Scientist: The target is glutaredoxin 3 from Eubacterium, with this sequence: MQNRKITLYTWPHCPFCISAKRLLKARGLQYEDYNILGKSAEKEDLIAKTGQTTVPYIFFDDELIGGYSELAALDDSGKLAEIFGK

The starting nanobody, numbered sequentially along its chain, is: EVQLVESGGGVVQPGGSLRLSCAASGSTSGLNAMAWYRQAPGKQRELVALINSKGDIFSADSVKGRFTISRVNAKDTVYLQMNSLRPEDTALYYCYMNILRNYRITHYWGQGTLVTVSS

Predicted starting complex, target first:
Amino acid sequence: MQNRKITLYTWPHCPFCISAKRLLKARGLQYEDYNILGKSAEKEDLIAKTGQTTVPYIFFDDELIGGYSELAALDDSGKLAEIFGK
Amino acid sequence: EVQLVESGGGVVQPGGSLRLSCAASGSTSGLNAMAWYRQAPGKQRELVALINSKGDIFSADSVKGRFTISRVNAKDTVYLQMNSLRPEDTALYYCYMNILRNYRITHYWGQGTLVTVSS
Repeated sequence: MQNRKITLYTWPHCPFCISAKRLLKARGLQYEDYNILGKSAEKEDLIAKTGQTTVPYIFFDDELIGGYSELAALDDSGKLAEIFGK
Repeated sequence: EVQLVESGGGVVQPGGSLRLSCAASGSTSGLNAMAWYRQAPGKQRELVALINSKGDIFSADSVKGRFTISRVNAKDTVYLQMNSLRPEDTALYYCYMNILRNYRITHYWGQGTLVTVSS
């Protein structure tokens, strides 16, 4: 079983959101995906608490990883595999 | 720790302008975002504008085109330029900053500065 919970807040057709999900699937990682398109209150709360203004919002448990670029950097460095014991 | 001190509030006529300023002191290593919130009597506190360490800006729809957030890179100071002020903008304006370290976010709030827009 996966040792950390991965949560995404996304728009369905956002290219970086699609890329983030594709990367996670390619690494065999399970995630929850919350579609926030058109949910301005939810988007504003995420902006306020994270300082990030764009989707996707990617969390491991309650830790902010960031967006696709930050996830991809973890993957490229091998840290993603290390965090999840892969 | 970080302490935030706001200034620039006051009484102004509709259509007028004010510039709010917020200075941070203390340890600001890892500063991730700076923002202005406001709270009108009987209403919930709301995000007005935010600028992050990358320079990305968010503004609430109610203030777009009228309010501009900015920062000075050499100082931990954030500004809110408020133009074309309306009575509905009357509120206590709070400076907000957060610090991101080791994927954890710590939040800091100022005491607030009052803006009153009335004829």

Colleague: All structures and binding outcomes here are predictions, with no affinity measurements behind them.

Scientist: What happens with L to D at position 50, in the binder's CDR2?

Colleague: Computed binding goes down sharply. L50 rests against target I47 and G51, where a helix gives way to a loop, and with aspartate no reliable pose emerges. Burying a charge against that nonpolar patch is probably costly.

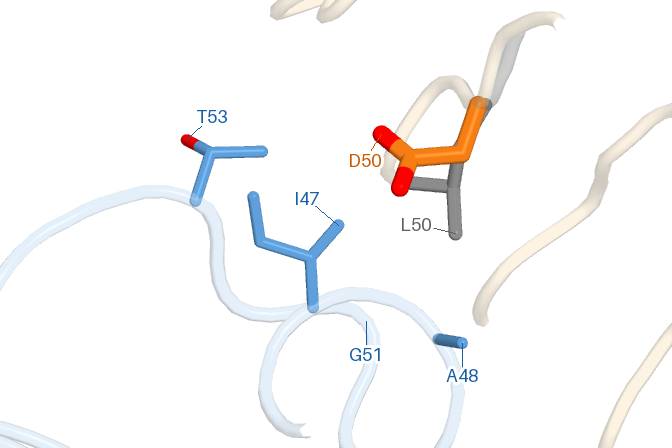
L to D at position 50 is overlaid on the earlier pose, with the old side chain gray, the new one orange, and target I47, A48, G51 and T53 blue. Only one of the repeated predictions is pictured each time, with dashes for its possible hydrogen bonds; a bond that most other predictions lack is treated as absent in the text.

Scientist: And D to W at position 56, in the same loop?

Colleague: That design scores far below the start. D56 only grazes target T53, yet tryptophan leaves the binder's placement uncertain. So light a contact explains little, though the large ring may not fit.

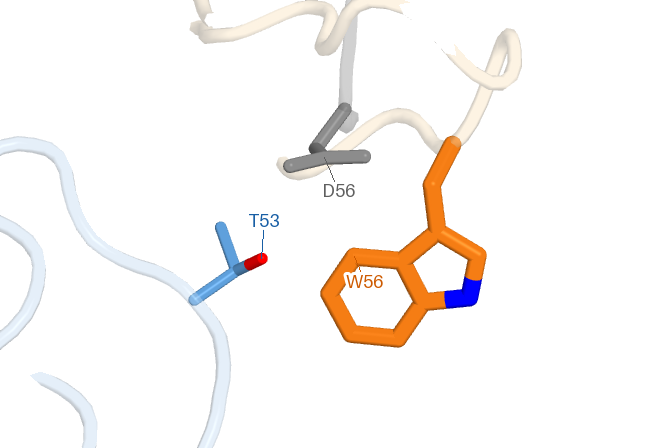
D to W at position 56 appears beside target T53.

Scientist: How about I to V at position 105, in CDR3?

Colleague: It is predicted to boost binding, and becomes the working design. Isoleucine lies against target T50, whereas the smaller valine just brushes target K49 and L64. Binder L47 also loses its contact with target A48. These contacts don't account for the gain.

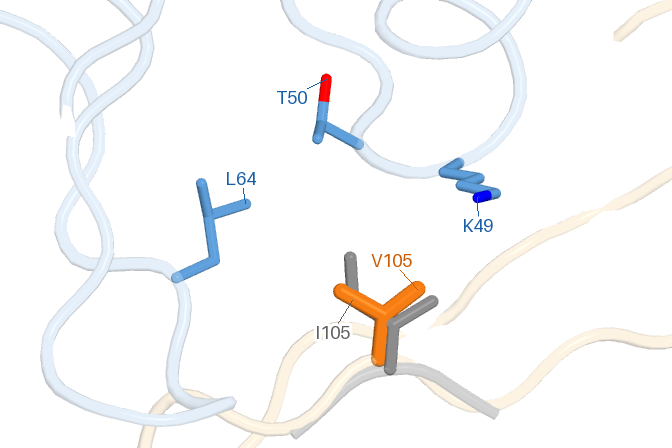
I to V at position 105 is shown with target K49, T50 and L64.

Scientist: With V105 in place, what does L to H at position 50 do?

Colleague: Predicted affinity falls steeply. Leucine's fit against target I47 and G51 gives way to an unsettled complex, perhaps because a flat, polar ring is a poor substitute for a branched hydrocarbon.

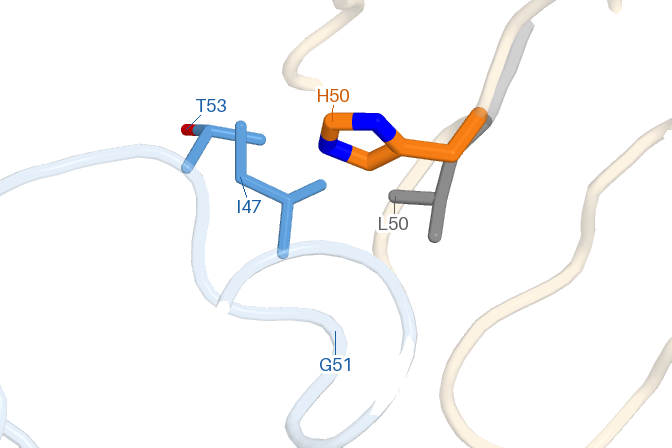
L to H at position 50 is overlaid on the earlier pose near target I47, G51 and T53.

Scientist: What about Y to H at position 103, in CDR3?

Colleague: It is inferior by the score. Y103 lies along target strand residues E63, L64 and I65, making a backbone-to-backbone hydrogen bond with L64. Histidine keeps that bond and adds another to the L64 backbone, but packs against only E63 and I65. Binder K54 also loses its salt bridge to target E70. The extra bond apparently cannot offset those losses.

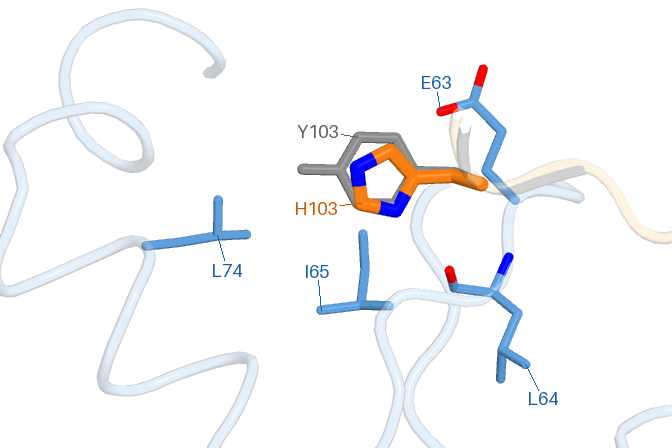
Y to H at position 103 appears with target E63, L64, I65 and L74.

Scientist: And L to N at position 50?

Colleague: That is predicted to diminish binding greatly. No dependable pose remains. Asparagine is neutral and close to leucine in size, which suggests that polarity, even without charge, is unwelcome beside target I47 and G51.

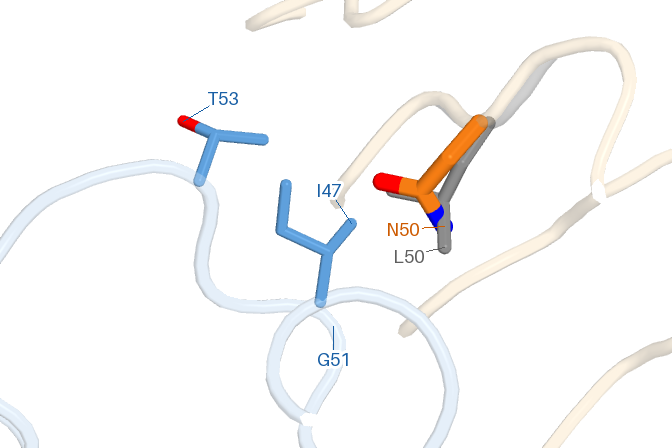
L to N at position 50 is placed on the earlier pose beside target I47, G51 and T53.

Scientist: How does Y to I at position 103 fare?

Colleague: It scores far below the working design. Tyrosine covers three target strand residues, while the isoleucine design has no trustworthy placement. A side chain that branches close to the backbone may be unable to reproduce the ring's reach and flat face.

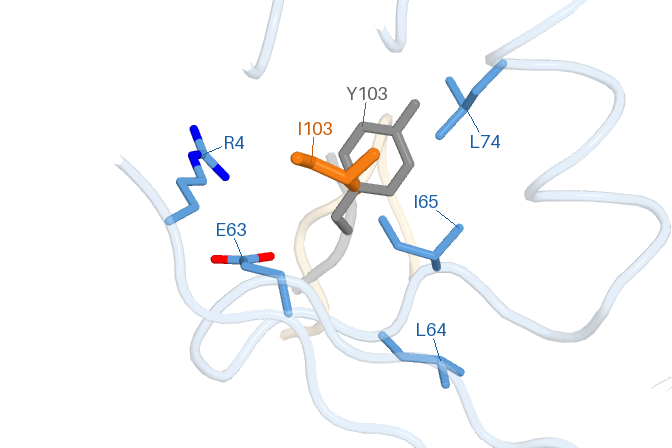
Y to I at position 103 is drawn with target R4, E63, L64, I65 and L74.

Scientist: What comes of K to R at position 54, in CDR2?

Colleague: Computed binding is essentially unchanged, and the working design keeps lysine. Either positive side chain forms a salt bridge with E70 on a target helix. Binder R104 gains one with target D62, without evident benefit.

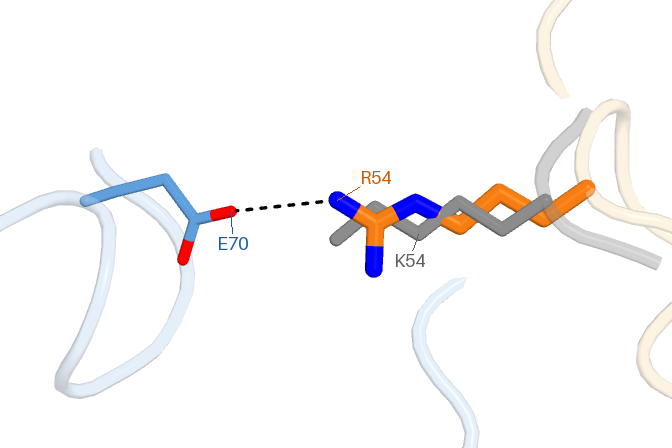
K to R at position 54 is shown beside target E70.

Scientist: And L to Y at position 50?

Colleague: Predicted affinity falls a long way. The model cannot settle on a complex, possibly because the space leucine fills against target I47 and G51 is too tight for a long aromatic side chain.

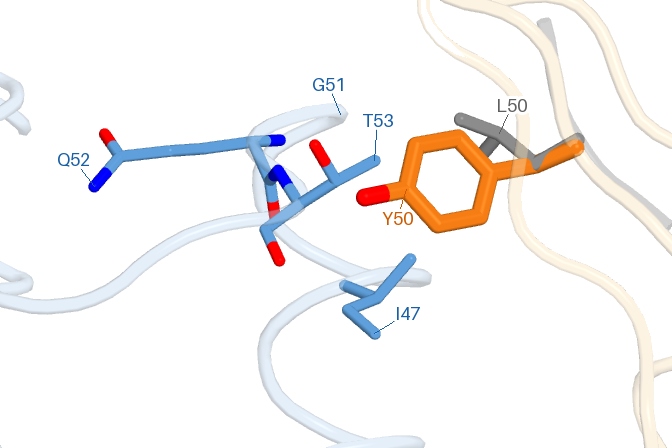
L to Y at position 50 is superimposed on the earlier pose with target I47, G51, Q52 and T53.

Scientist: What about Y to M at position 103?

Colleague: Computed binding goes down. Methionine still touches target E63 and I65, but both the packing and the backbone hydrogen bond with L64 disappear. Its flexible chain may adapt better than isoleucine while still covering the strand less well than tyrosine.

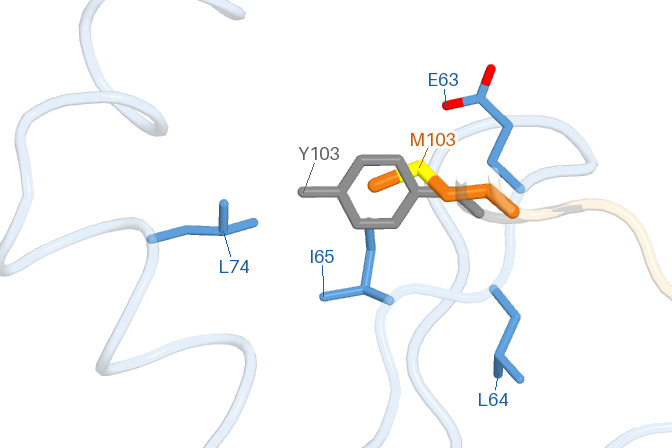
Y to M at position 103 appears alongside target E63, L64, I65 and L74.

Scientist: What does L to A at position 50 give?

Colleague: A design that is far inferior by the score, with no convincing pose. Alanine is nonpolar but probably too short to reach target I47 and G51 as leucine does, so size seems to matter too.

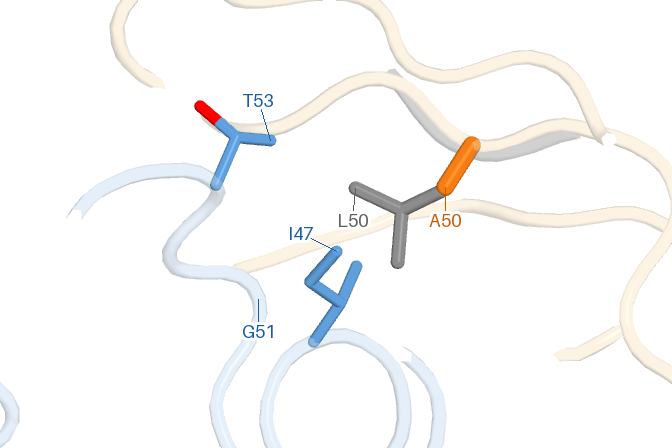
L to A at position 50 is overlaid on the earlier pose with target I47, G51 and T53.

Scientist: And N to T at position 52, in CDR2?

Colleague: This substitution is predicted to diminish binding severely. N52 hydrogen-bonds to the backbone of target G51, and with threonine the binding arrangement becomes uncertain. Threonine is also polar, but its hydroxyl may fall short of where the amide reaches.

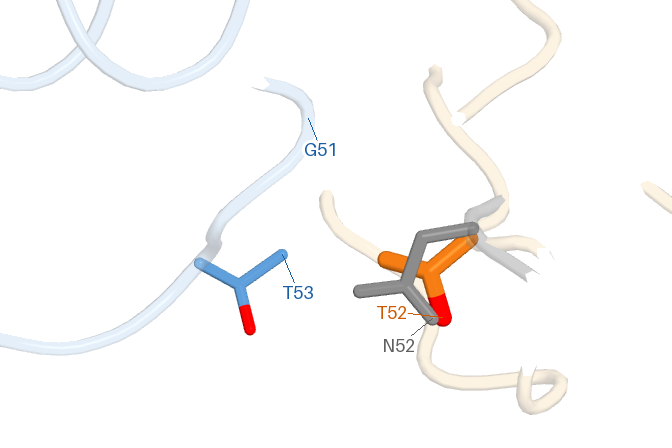
N to T at position 52 is placed on the earlier pose near target G51 and T53.

Scientist: What about F to Y at position 58 in CDR2, together with Y to L at position 96 in CDR3?

Colleague: Predicted affinity rises, and both substitutions enter the working design. Y58 retains phenylalanine's packing against target helix residues E44 and I47, and adds a hydrogen bond to E44, as its hydroxyl allows. Y96 bonds to the backbone of target A48, whereas L96 makes no lasting target contact. Meanwhile, binder N98 gains a hydrogen bond to the target backbone at K49, and binder H107 gains bonds to it at A48 and K49. Since the substitutions arrive together, neither can be credited alone.

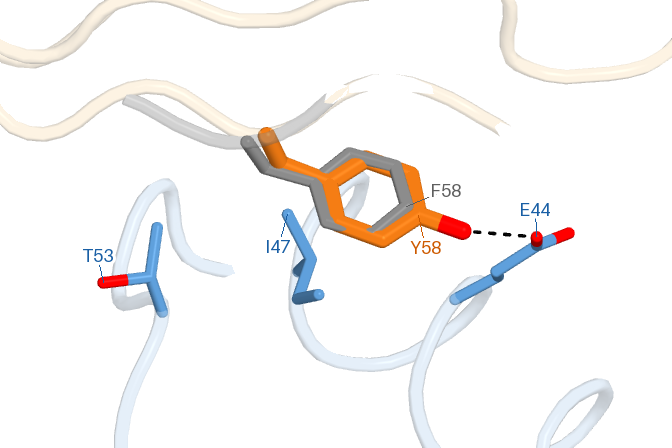
F to Y at position 58 is shown with target E44, I47 and T53.

Scientist: From there, how does N to Q at position 98, in CDR3, do?

Colleague: It is superior by the score and is carried forward. Asparagine hydrogen-bonds to the target backbone at K49, while glutamine, one methylene longer, bonds to it at both A48 and G51. Binder L47 regains contact with target A48, although binder Y37 loses its packing there, and binder H107 loses its bond and packing with target K49. Bridging the target's helix end and adjoining loop plausibly outweighs those losses.

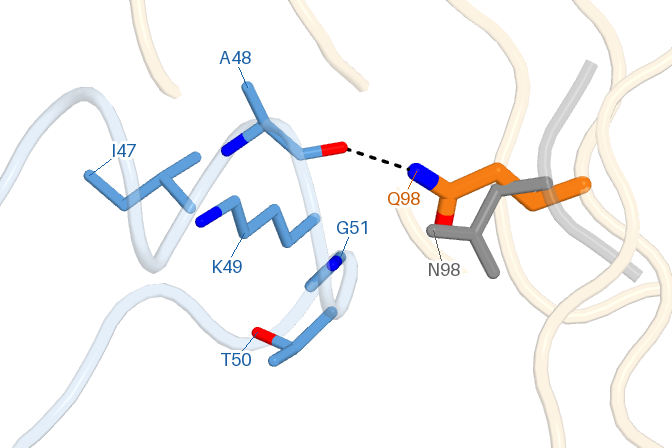
N to Q at position 98 appears with target I47, A48, K49, T50 and G51.

Scientist: And Q to H at position 98?

Colleague: Computed binding goes down substantially. Histidine keeps the backbone bond to target A48 but loses the one to G51, while binder H107 recovers its bond to target K49. The rigid ring probably cannot span both sites as the flexible amide does.

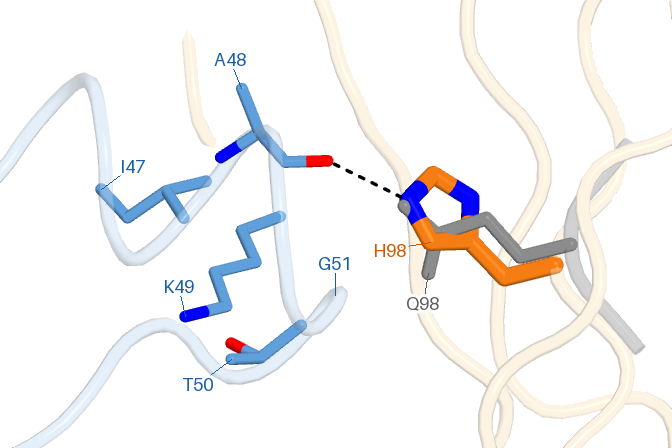
Q to H at position 98 is drawn with target I47, A48, K49, T50 and G51.

Scientist: What happens with N to R at position 52?

Colleague: It scores far below the working design. Arginine preserves the backbone bond to target G51 and adds packing there, while binder Y37 and H107 gain contacts with target A48 and K49, respectively. However, binder L50 no longer packs against target I47, nor binder D56 against target T53. The longer side chain may disturb its neighbours at a cost the added contacts don't repay.

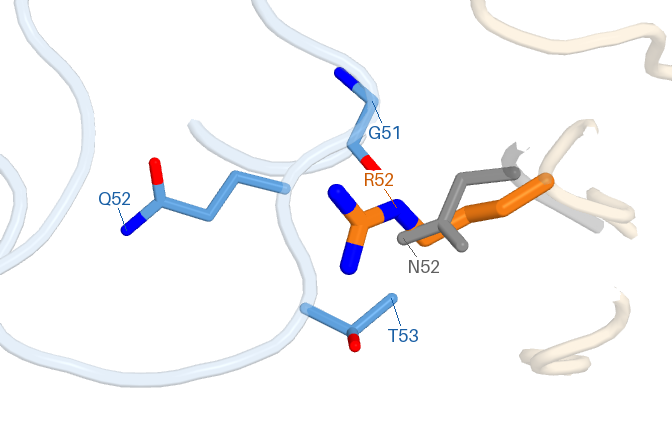
N to R at position 52 is shown near target G51, Q52 and T53.

Scientist: And L to F at position 50?

Colleague: Predicted affinity falls heavily, and no credible pose is found. Phenylalanine is hydrophobic like leucine, so its bulk or flat shape is the likely mismatch against target I47 and G51.

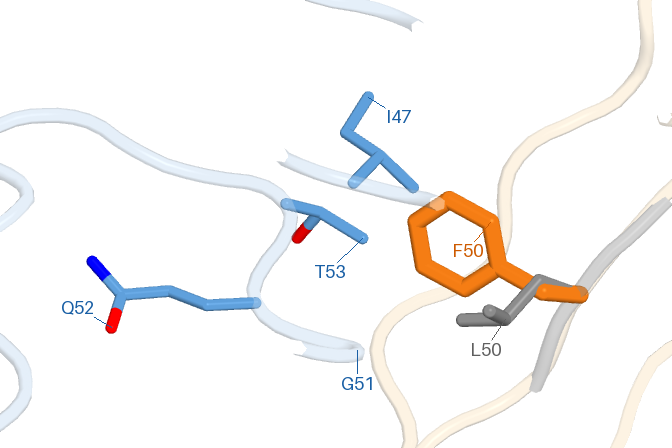
L to F at position 50 is overlaid on the earlier pose beside target I47, G51, Q52 and T53.

Scientist: Which design is best overall?

Colleague: The one combining I to V at position 105, F to Y at position 58, Y to L at position 96 and N to Q at position 98. It scores far above the start, and its interface is predicted with confidence. Its sequence is: EVQLVESGGGVVQPGGSLRLSCAASGSTSGLNAMAWYRQAPGKQRELVALINSKGDIYSADSVKGRFTISRVNAKDTVYLQMNSLRPEDTALYYCLMQILRNYRVTHYWGQGTLVTVSS

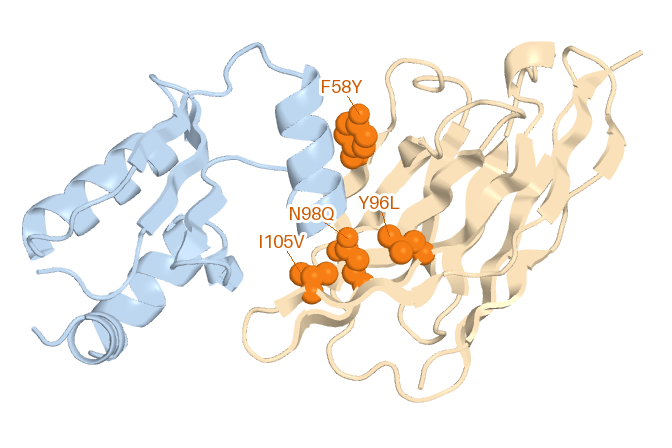
The whole final complex has the target in pale blue and the binder in pale orange, with side chains that differ from the start as orange spheres.

Scientist: So what does this target want from a binder?

Colleague: The predictions favor a close fit around target I47 through G51, with hydrogen bonds to that stretch of backbone. At binder position 50 they favor leucine over every charged, polar, smaller or aromatic replacement tried. Around it they favor amides of suitable length: binder N52 for target G51, and binder Q98 for target A48 and G51. Binder N32 also bonds to the backbone of target T50, though no substitution tests it.

Along the target strand from E63 to I65, they favor tyrosine at binder position 103 over histidine, methionine and especially isoleucine. Either lysine or arginine at binder position 54 pairs with target E70. Binder Y58, against target E44 and I47, is favored in combination with L96, and valine is preferred to isoleucine at 105 for unclear reasons. The predictions argue against tryptophan at 56, threonine or arginine at 52, and histidine at 98, and they suggest that preserving the fit around target I47 and G51 matters more than simply adding contacts.